Side-chain recognition between a minibinder and a bacterial sorting domain

The surface that this 94-residue minibinder covers is a set of strands and adjoining loops on a bacterial secretion system C-terminal sorting domain-containing protein. Methionines and other nonpolar side chains lie there beside lysines and an arginine.

Target sequence: MTVSKEVEKTDIPAVFAMDQNYPNPFNPSTNIRFSLPQASNVTLAVYDMLGRKVATLINGEQMNAAYHTVKFDASALASGMYIYRIEAGSFVSTKKMMLIK

Starting binder: LNLKFGLSYDRLFEFLKIVAQVEDEPLPYSNLEEYKGGLMEDEAWLKFLKDLVEDAKLFKSKDKEFQENVKKVEEKIVFTEKEIARLKKLIAEQ

This is the structural model for those sequences.
């Protein structure tokens, strides 16, 4: 058993992932958490049910290996279903969320 | 062509790819209010998926990737129908 040599570490995720937004349903703001096990070029976008891109939350930004959280403010959007999609290098994840105003 | 979404072939193809990638997970609802809210969400989602497939099929595309994405969205329709049936049963058991 080692007693003394451990220093505080920044948690580096083991895998690429994007979480379900929280809260969901949301009004008018929600958080989208994702994890990068390695530095990646990231795009995170939101689409409505008419196929329109209604927001680009992250636009081709180089981001470090870490857990990341982005706040999405949908104050200007109508109640309904939305799709959010992350691209981080070759990793892609796509989920839906529900805005209830 | 009488399209519900009014999208060009290229824009529909791109949107179809995105929708095909939406993750299908049953949500862990635990009470009547949540079951009813989830049912309403799934019924709206089901209508959306069916409308998208209907538009996609009107293009009669021979592109293999397009056809594969239509099939993936059809699988989501089946999953969503099963979720709706599950929620209706849970609601009826209250």
């Amino acid at each position: 058993m080692t007693v003394s040599k451990e220093v505080e570490k920044t948690d580096i995720p083991a895998v690429f992932a994007m979480d379900q937004n929280y809260p969901n349903p949301f009004n008018p703001s929600t958080n989208i958490r994702f994890s990068l096990p390695q530095a990646s070029n990231v795009t995170l976008a939101v689409y409505d049910m008419l196929g329109r891109k209604v927001a680009t939350l992250i636009n081709g930004e180089q981001m470090n290996a870490a857990y990341h959280t982005v706040k999405f403010d949908a104050s200007a959007l109508a109640s309904g279903m939305y799709i959010y999609r992350i691209e981080a290098g070759s990793f892609v994840s796509t989920k839906k969320m529900m805005l209830i105003k | 062509l009488n399209l519900k979404f009014g999208l060009s072939y290229d824009r529909l193809f791109e949107f179809l790819k995105i929708v095909a990638q939406v993750e299908d997970e049953p949500l862990p609802y635990s009470n009547l209010e949540e079951y009813k809210g989830g049912l309403m969400e799934d019924e709206a989602w089901l209508k959306f998926l069916k409308d998208l497939v209907e538009d996609a099929k009107l293009f009669k595309s021979k592109d293999k990737e397009f056809q594969e994405n239509v099939k993936k969205v059809e699988e989501k329709i089946v999953f969503t129908e099963k979720e709706i049936a599950r929620l209706k049963k849970l609601i009826a058991e209250q």

Nothing here is measured in a laboratory: both the structures and the effects of mutations are computed. Each candidate is made from, and compared with, the best design so far, called the parent. All mutations are in the binder.

Candidate 1. E23D shortens a loop glutamate that hydrogen-bonds to target S93, pairs backbones with T94 and forms a salt bridge with K95; N31S lies outside the interface. The variant is predicted to keep about the parent's affinity and is set aside. D23 loses the S93 bond but retains the backbone pairing and salt bridge, which apparently suffice.

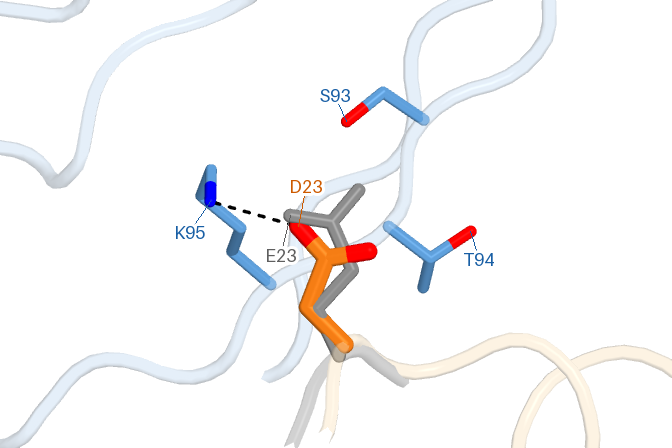
E23D beside target S93, T94 and K95, with the old side chain gray, the new one orange and target residues blue. Only one of the repeated predictions is pictured each time, with dashes for its possible hydrogen bonds; the description keeps to bonds found in a majority of the models.

Candidate 2. E41W replaces a second-helix glutamate resting on target M98, while K72R changes a noncontacting residue. Here the mutations raise predicted binding, and the candidate becomes the parent. W41 spreads over target M81, M98 and I100. A large ring plausibly suits this nonpolar patch better than a carboxylate, although K72R may contribute.

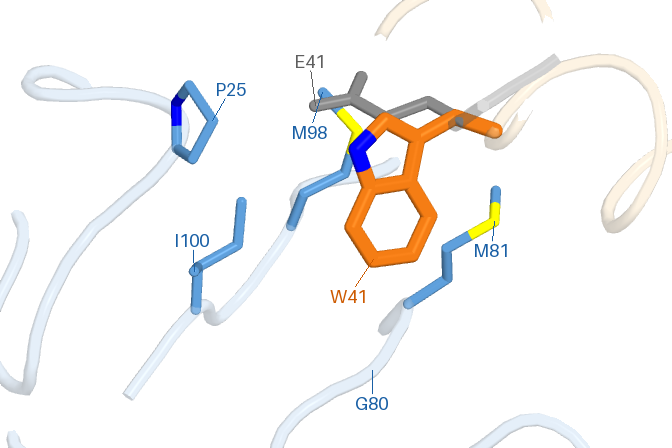
E41W among target P25, G80, M81, M98 and I100.

Candidate 3. D24E and V78K alter residues in a loop and the third helix, neither in lasting contact with the target. The computed consequence for complex formation is negligible, and the parent stays. Both new residues remain outside the interface, though binder W41 now also meets target G80.

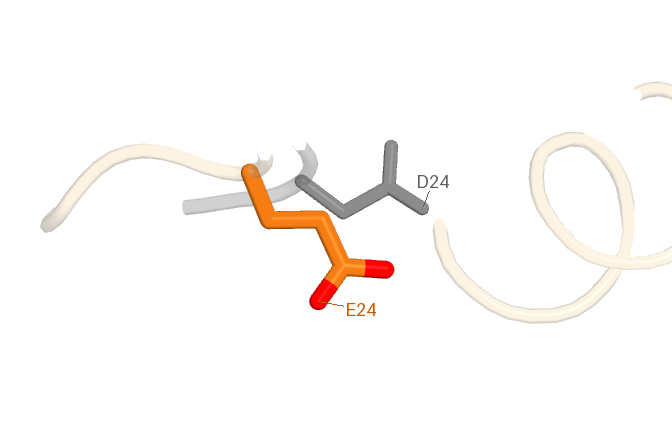
D24E, with no target residue near enough to draw.

Candidate 4. E23R reverses the charge facing target K95, and D42G removes a noncontacting side chain from the second helix. Against the parent, the pair loses heavily on predicted binding. R23 keeps the backbone bond to target T94 but brings positive charge near K95. Repulsion is a likely cause, and glycine may also loosen the helix.

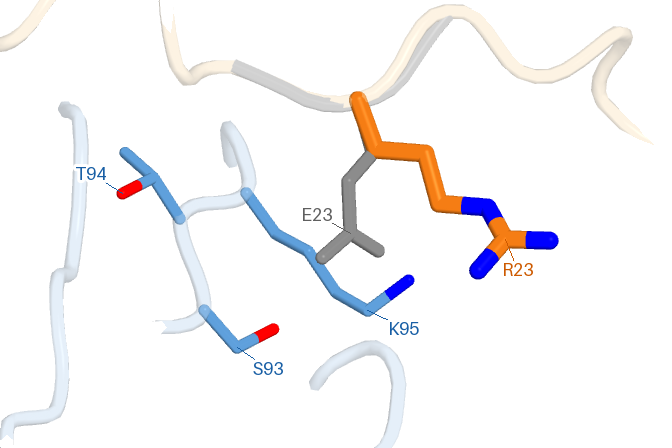
E23R beside target S93, T94 and K95.

Candidate 5. W41Q replaces the ring lying on target M81, M98 and I100; L52F lies outside the interface. The variant is predicted to gain affinity and becomes the parent. Q41 hydrogen-bonds to target N24 and lies against M81, K96 and M98. Binder F15, V22 and M40 add contacts with target I83, K95 and M98, respectively. The amide's bond, internal repacking around binder F52, or both may improve the fit.

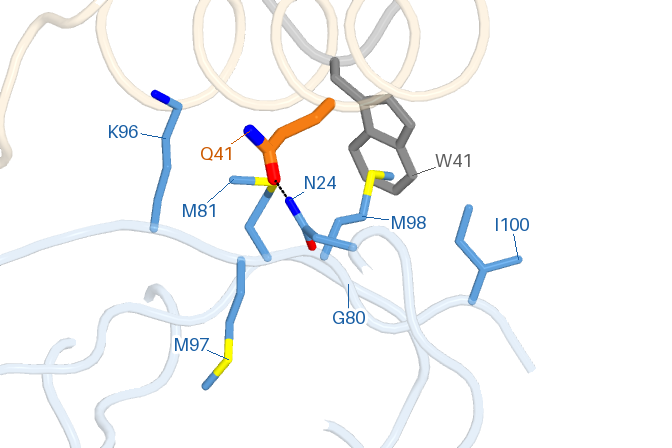
W41Q among target N24, G80, M81, K96, M97, M98 and I100.

Candidate 6. L27Q changes a loop leucine touching target Q20, and M40L a methionine touching target M98 and I100. Here modelled binding holds steady, so the parent stays. Q27 still meets Q20, while L40 reaches only M98, suggesting that the I100 contact is dispensable.

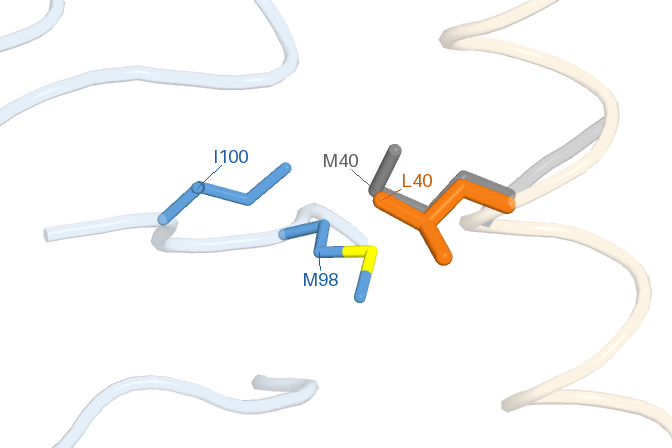
M40L beside target M98 and I100.

Candidate 7. M40L, at the contact with target M98 and I100, now accompanies R11Q, at a position without a lasting target partner. Complex formation is computed to be much the same, and neither mutation is kept. L40 reaches both target residues this time, so leucine seems an adequate nonpolar substitute.

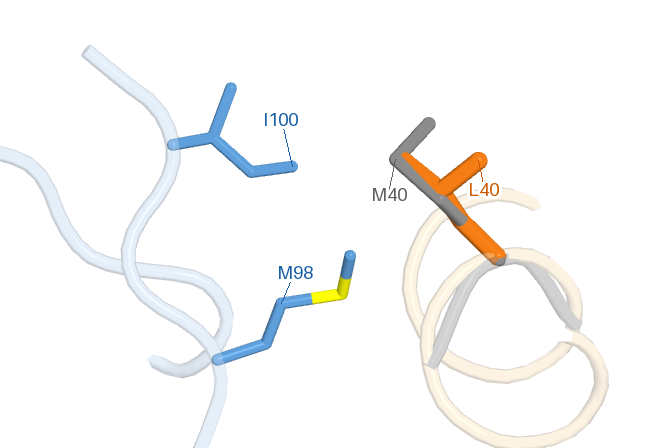
M40L with target M98 and I100.

Candidate 8. E25D shortens another salt-bridge partner of target K95, and F48L removes an aromatic ring from against target M49. Compared with the parent, predicted binding is far weaker. Both interactions persist, so the contacts alone do not explain the loss or show which mutation causes it.

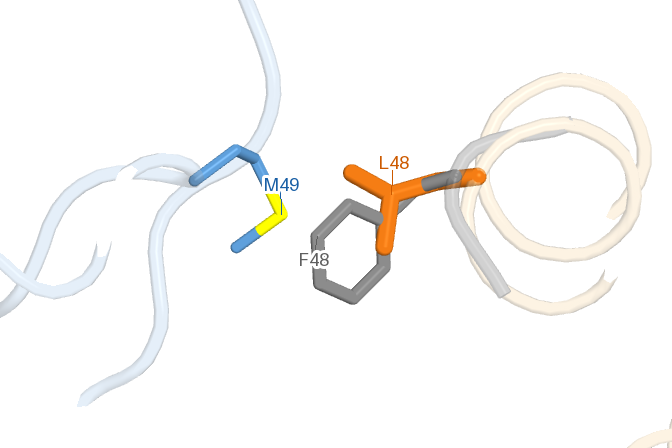
F48L beside target M49.

Candidate 9. F5Y adds a hydroxyl to the ring on target L50, while V22N replaces a loop valine nestled against target I83, K95 and K96. The variant is expected to lose much affinity. Y5 still touches L50, but N22 exchanges the valine's packing for a backbone hydrogen bond to target T94, and binder Q41 and A44 lose target M81. A polar amide probably serves poorly against isoleucine and the hydrocarbon stems of lysines.

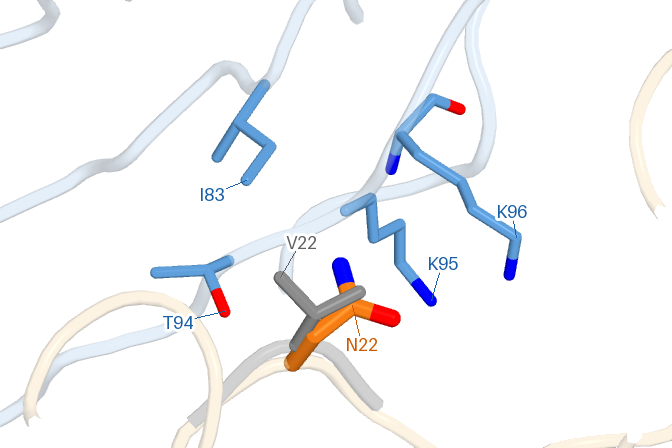
V22N among target I83, T94, K95 and K96.

Candidate 10. V22R replaces the same valine on target I83, K95 and K96, and E23D shortens the glutamate engaging target S93, T94 and K95. Here the mutations sharply lower predicted binding. R22 finds no stable partner, D23 keeps its salt bridge but not its hydrogen bonds, and binder Q21 releases target R85. Since an earlier parent tolerates E23D, the long, positive arginine is the likelier cause.

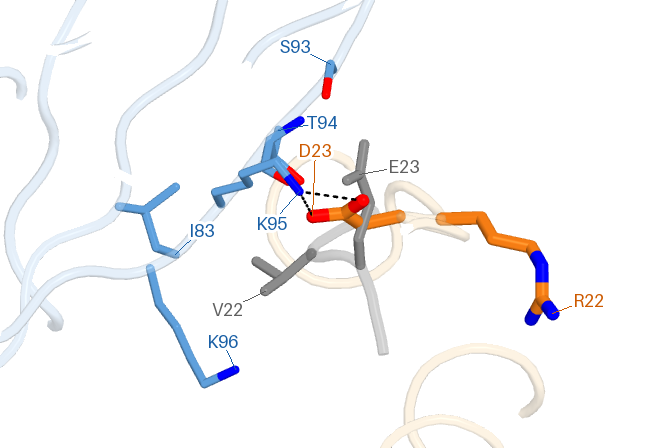
V22R and E23D among target I83, S93, T94, K95 and K96.

Candidate 11. L27Q, at the contact with target Q20, is paired with D63E in a noncontacting loop. The predicted effect on complex formation is negligible, and the parent stays. Q27 adds a hydrogen bond to Q20, which may merely replace bonds that both amides otherwise make with water.

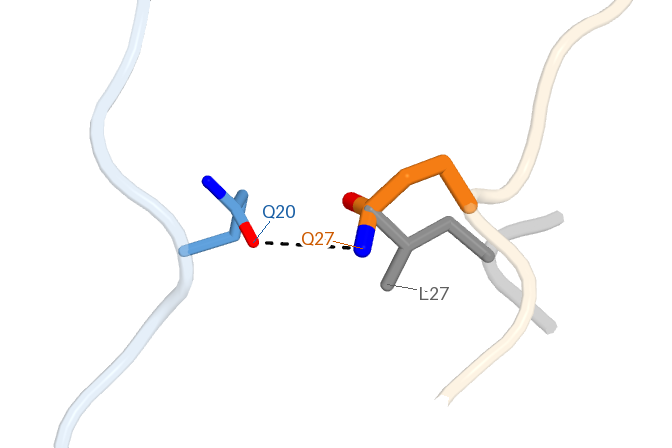
L27Q beside target Q20.

Candidate 12. F15W enlarges a first-helix ring lying on target M49, L50, G51 and I83; K64E is outside the interface. The candidate roughly ties with the parent on computed binding and is set aside. W15 keeps those contacts, reaches target Y47 and hydrogen-bonds to the M49 backbone. Binder I18 loses Y47, however, perhaps cancelling the benefit.

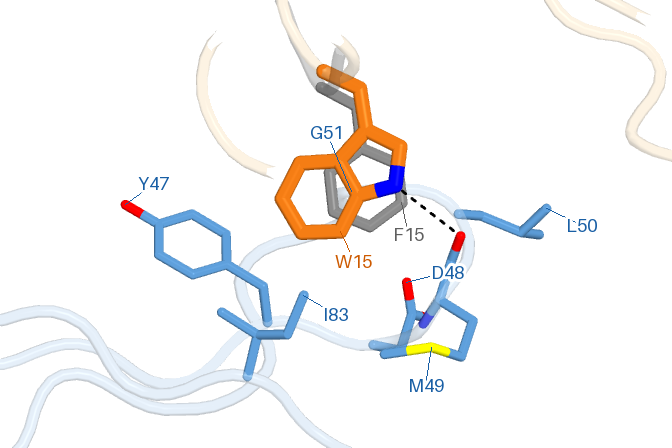
F15W among target Y47, D48, M49, L50, G51 and I83.

Candidate 13. V19W enlarges a residue that only grazes target I83, and W45Q replaces a ring spanning target M49, M81, I83 and K96. The variant is predicted to suffer a large loss of affinity. Its placement on the target is too uncertain to assign contacts. Loss of the broad nonpolar ring, crowding at binder position 19, or both could be responsible.

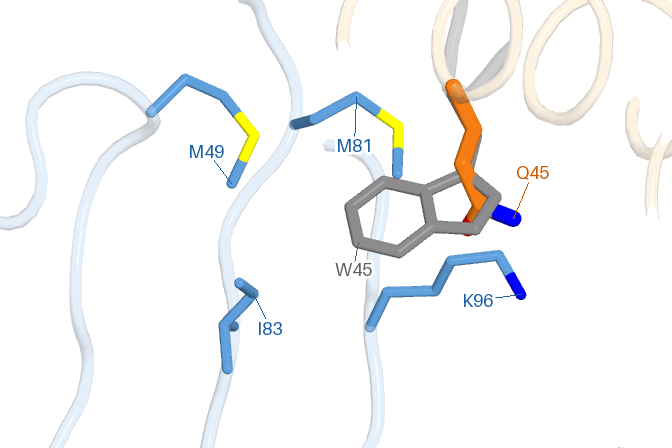
W45Q, laid onto the parent's pose, among target M49, M81, I83 and K96.

Candidate 14. F15W again enlarges the ring on target M49, L50, G51 and I83, while Q21K replaces a hydrogen-bond partner of target R85. Here predicted binding stays level, and the parent is retained. W15 again bonds to the M49 backbone and takes over target Y47 from binder I18. K21 merely brushes target T94, so the R85 bond appears expendable in this setting.

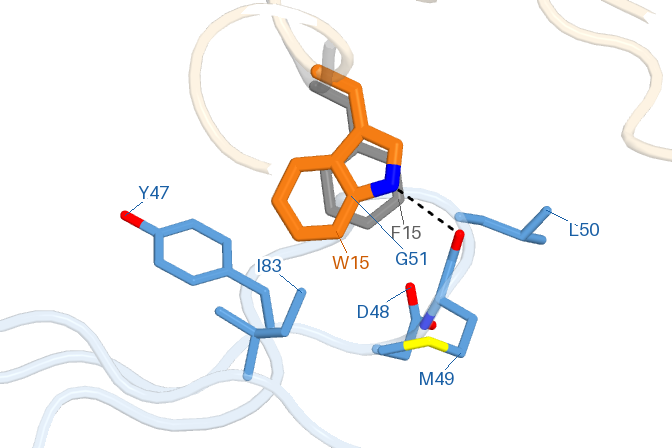
F15W with target Y47, D48, M49, L50, G51 and I83.

Candidate 15. M40L alters the contact with target M98 and I100, and F48L that with target M49. The computed consequence for complex formation is a loss. Both leucines keep these partners and L48 adds target M81, but binder F5 leaves target L50. With M40L tolerated earlier and F48L shared with candidate 8, the evidence points to F48L; an aromatic face may suit methionine's polarizable sulfur better.

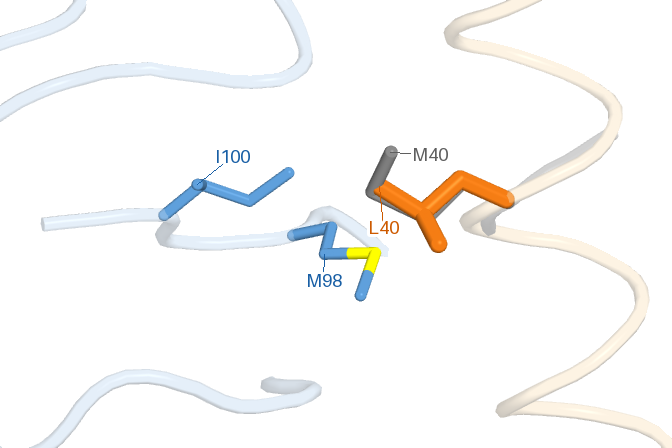
M40L next to target M98 and I100.

Candidate 16. F5I replaces the ring on target L50, and V22Y the valine on target I83, K95 and K96. Against the parent, the pair falls far behind in predicted binding. I5 only skims target M49 and L50. Y22 lies along target T94, K95 and K96 and hydrogen-bonds to K96, but misses I83. Poorer nonpolar packing at either position could outweigh the new bond.

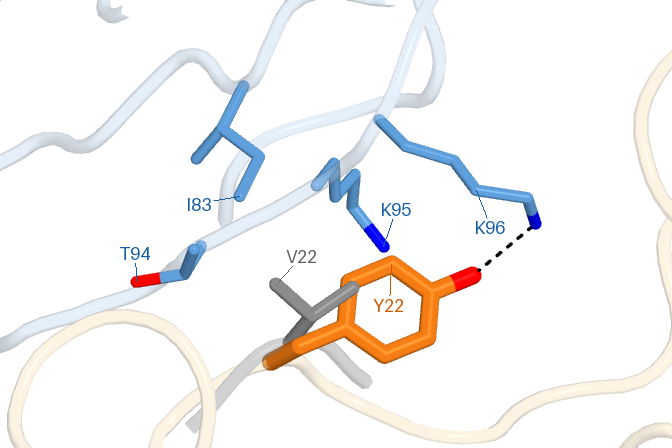
V22Y among target I83, T94, K95 and K96.

Candidate 17. E23W replaces the acid engaging target S93, T94 and K95, while Q41N shortens the amide that bonds to target N24 and touches M81, K96 and M98. The variant is expected to bind far more weakly. W23 retains only the backbone bond to T94, and N41 only the M98 contact. Lost charge pairing and shorter reach may both contribute.

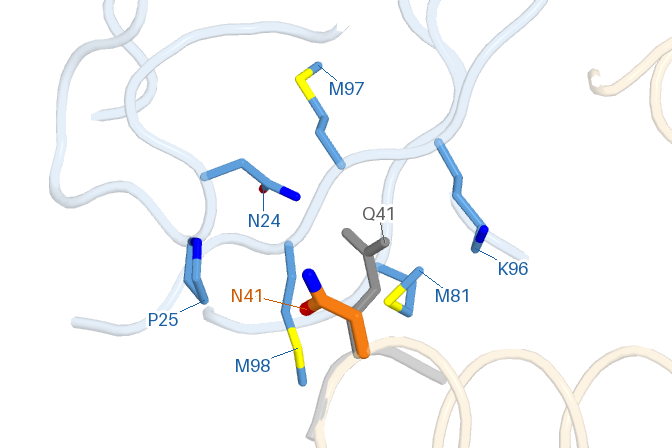
Q41N among target N24, P25, M81, K96, M97 and M98.

The best design overall is candidate 5, which carries E41Q, L52F and K72R relative to the start. It is predicted to bind far better than the starting binder, and its interface is modelled with confidence.

Final binder: LNLKFGLSYDRLFEFLKIVAQVEDEPLPYSNLEEYKGGLMQDEAWLKFLKDFVEDAKLFKSKDKEFQENVKRVEEKIVFTEKEIARLKKLIAEQ

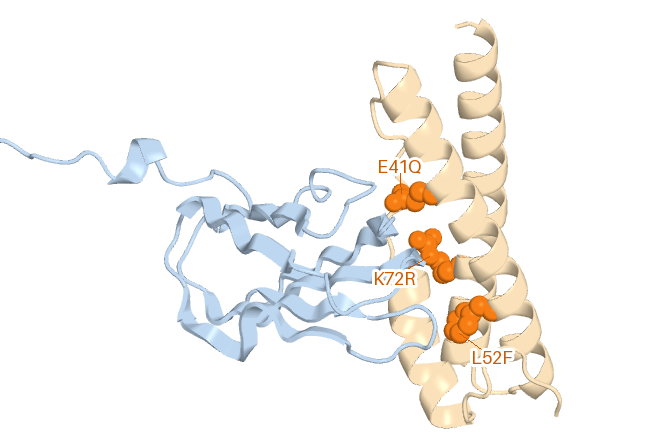
The final complex, with the target pale blue, the binder pale orange and the side chains that differ from the start as orange spheres.

The predictions favor a binder that covers the target's nonpolar surface around M49, M81 and I83 with aromatic side chains: phenylalanine or tryptophan at position 15, phenylalanine at 48 and, on less direct evidence, tryptophan at 45. In the binder's loop they favor a compact nonpolar valine at 22 and an acid at 23, which pairs backbones with target T94 and joins binder E25 in meeting target K95. Near target M98, methionine or leucine serves at binder position 40, and glutamine at 41, introduced together with F52, reaches target N24.

The changes to avoid, each seen only alongside another mutation, are polar or bulky residues at binder position 22, arginine or tryptophan at 23, leucine at 48, and the pairing of V19W with W45Q. Extra hydrogen bonds from positions 15 and 27 bring no evident predicted gain, so preserving nonpolar fit and complementary charge appears to matter more.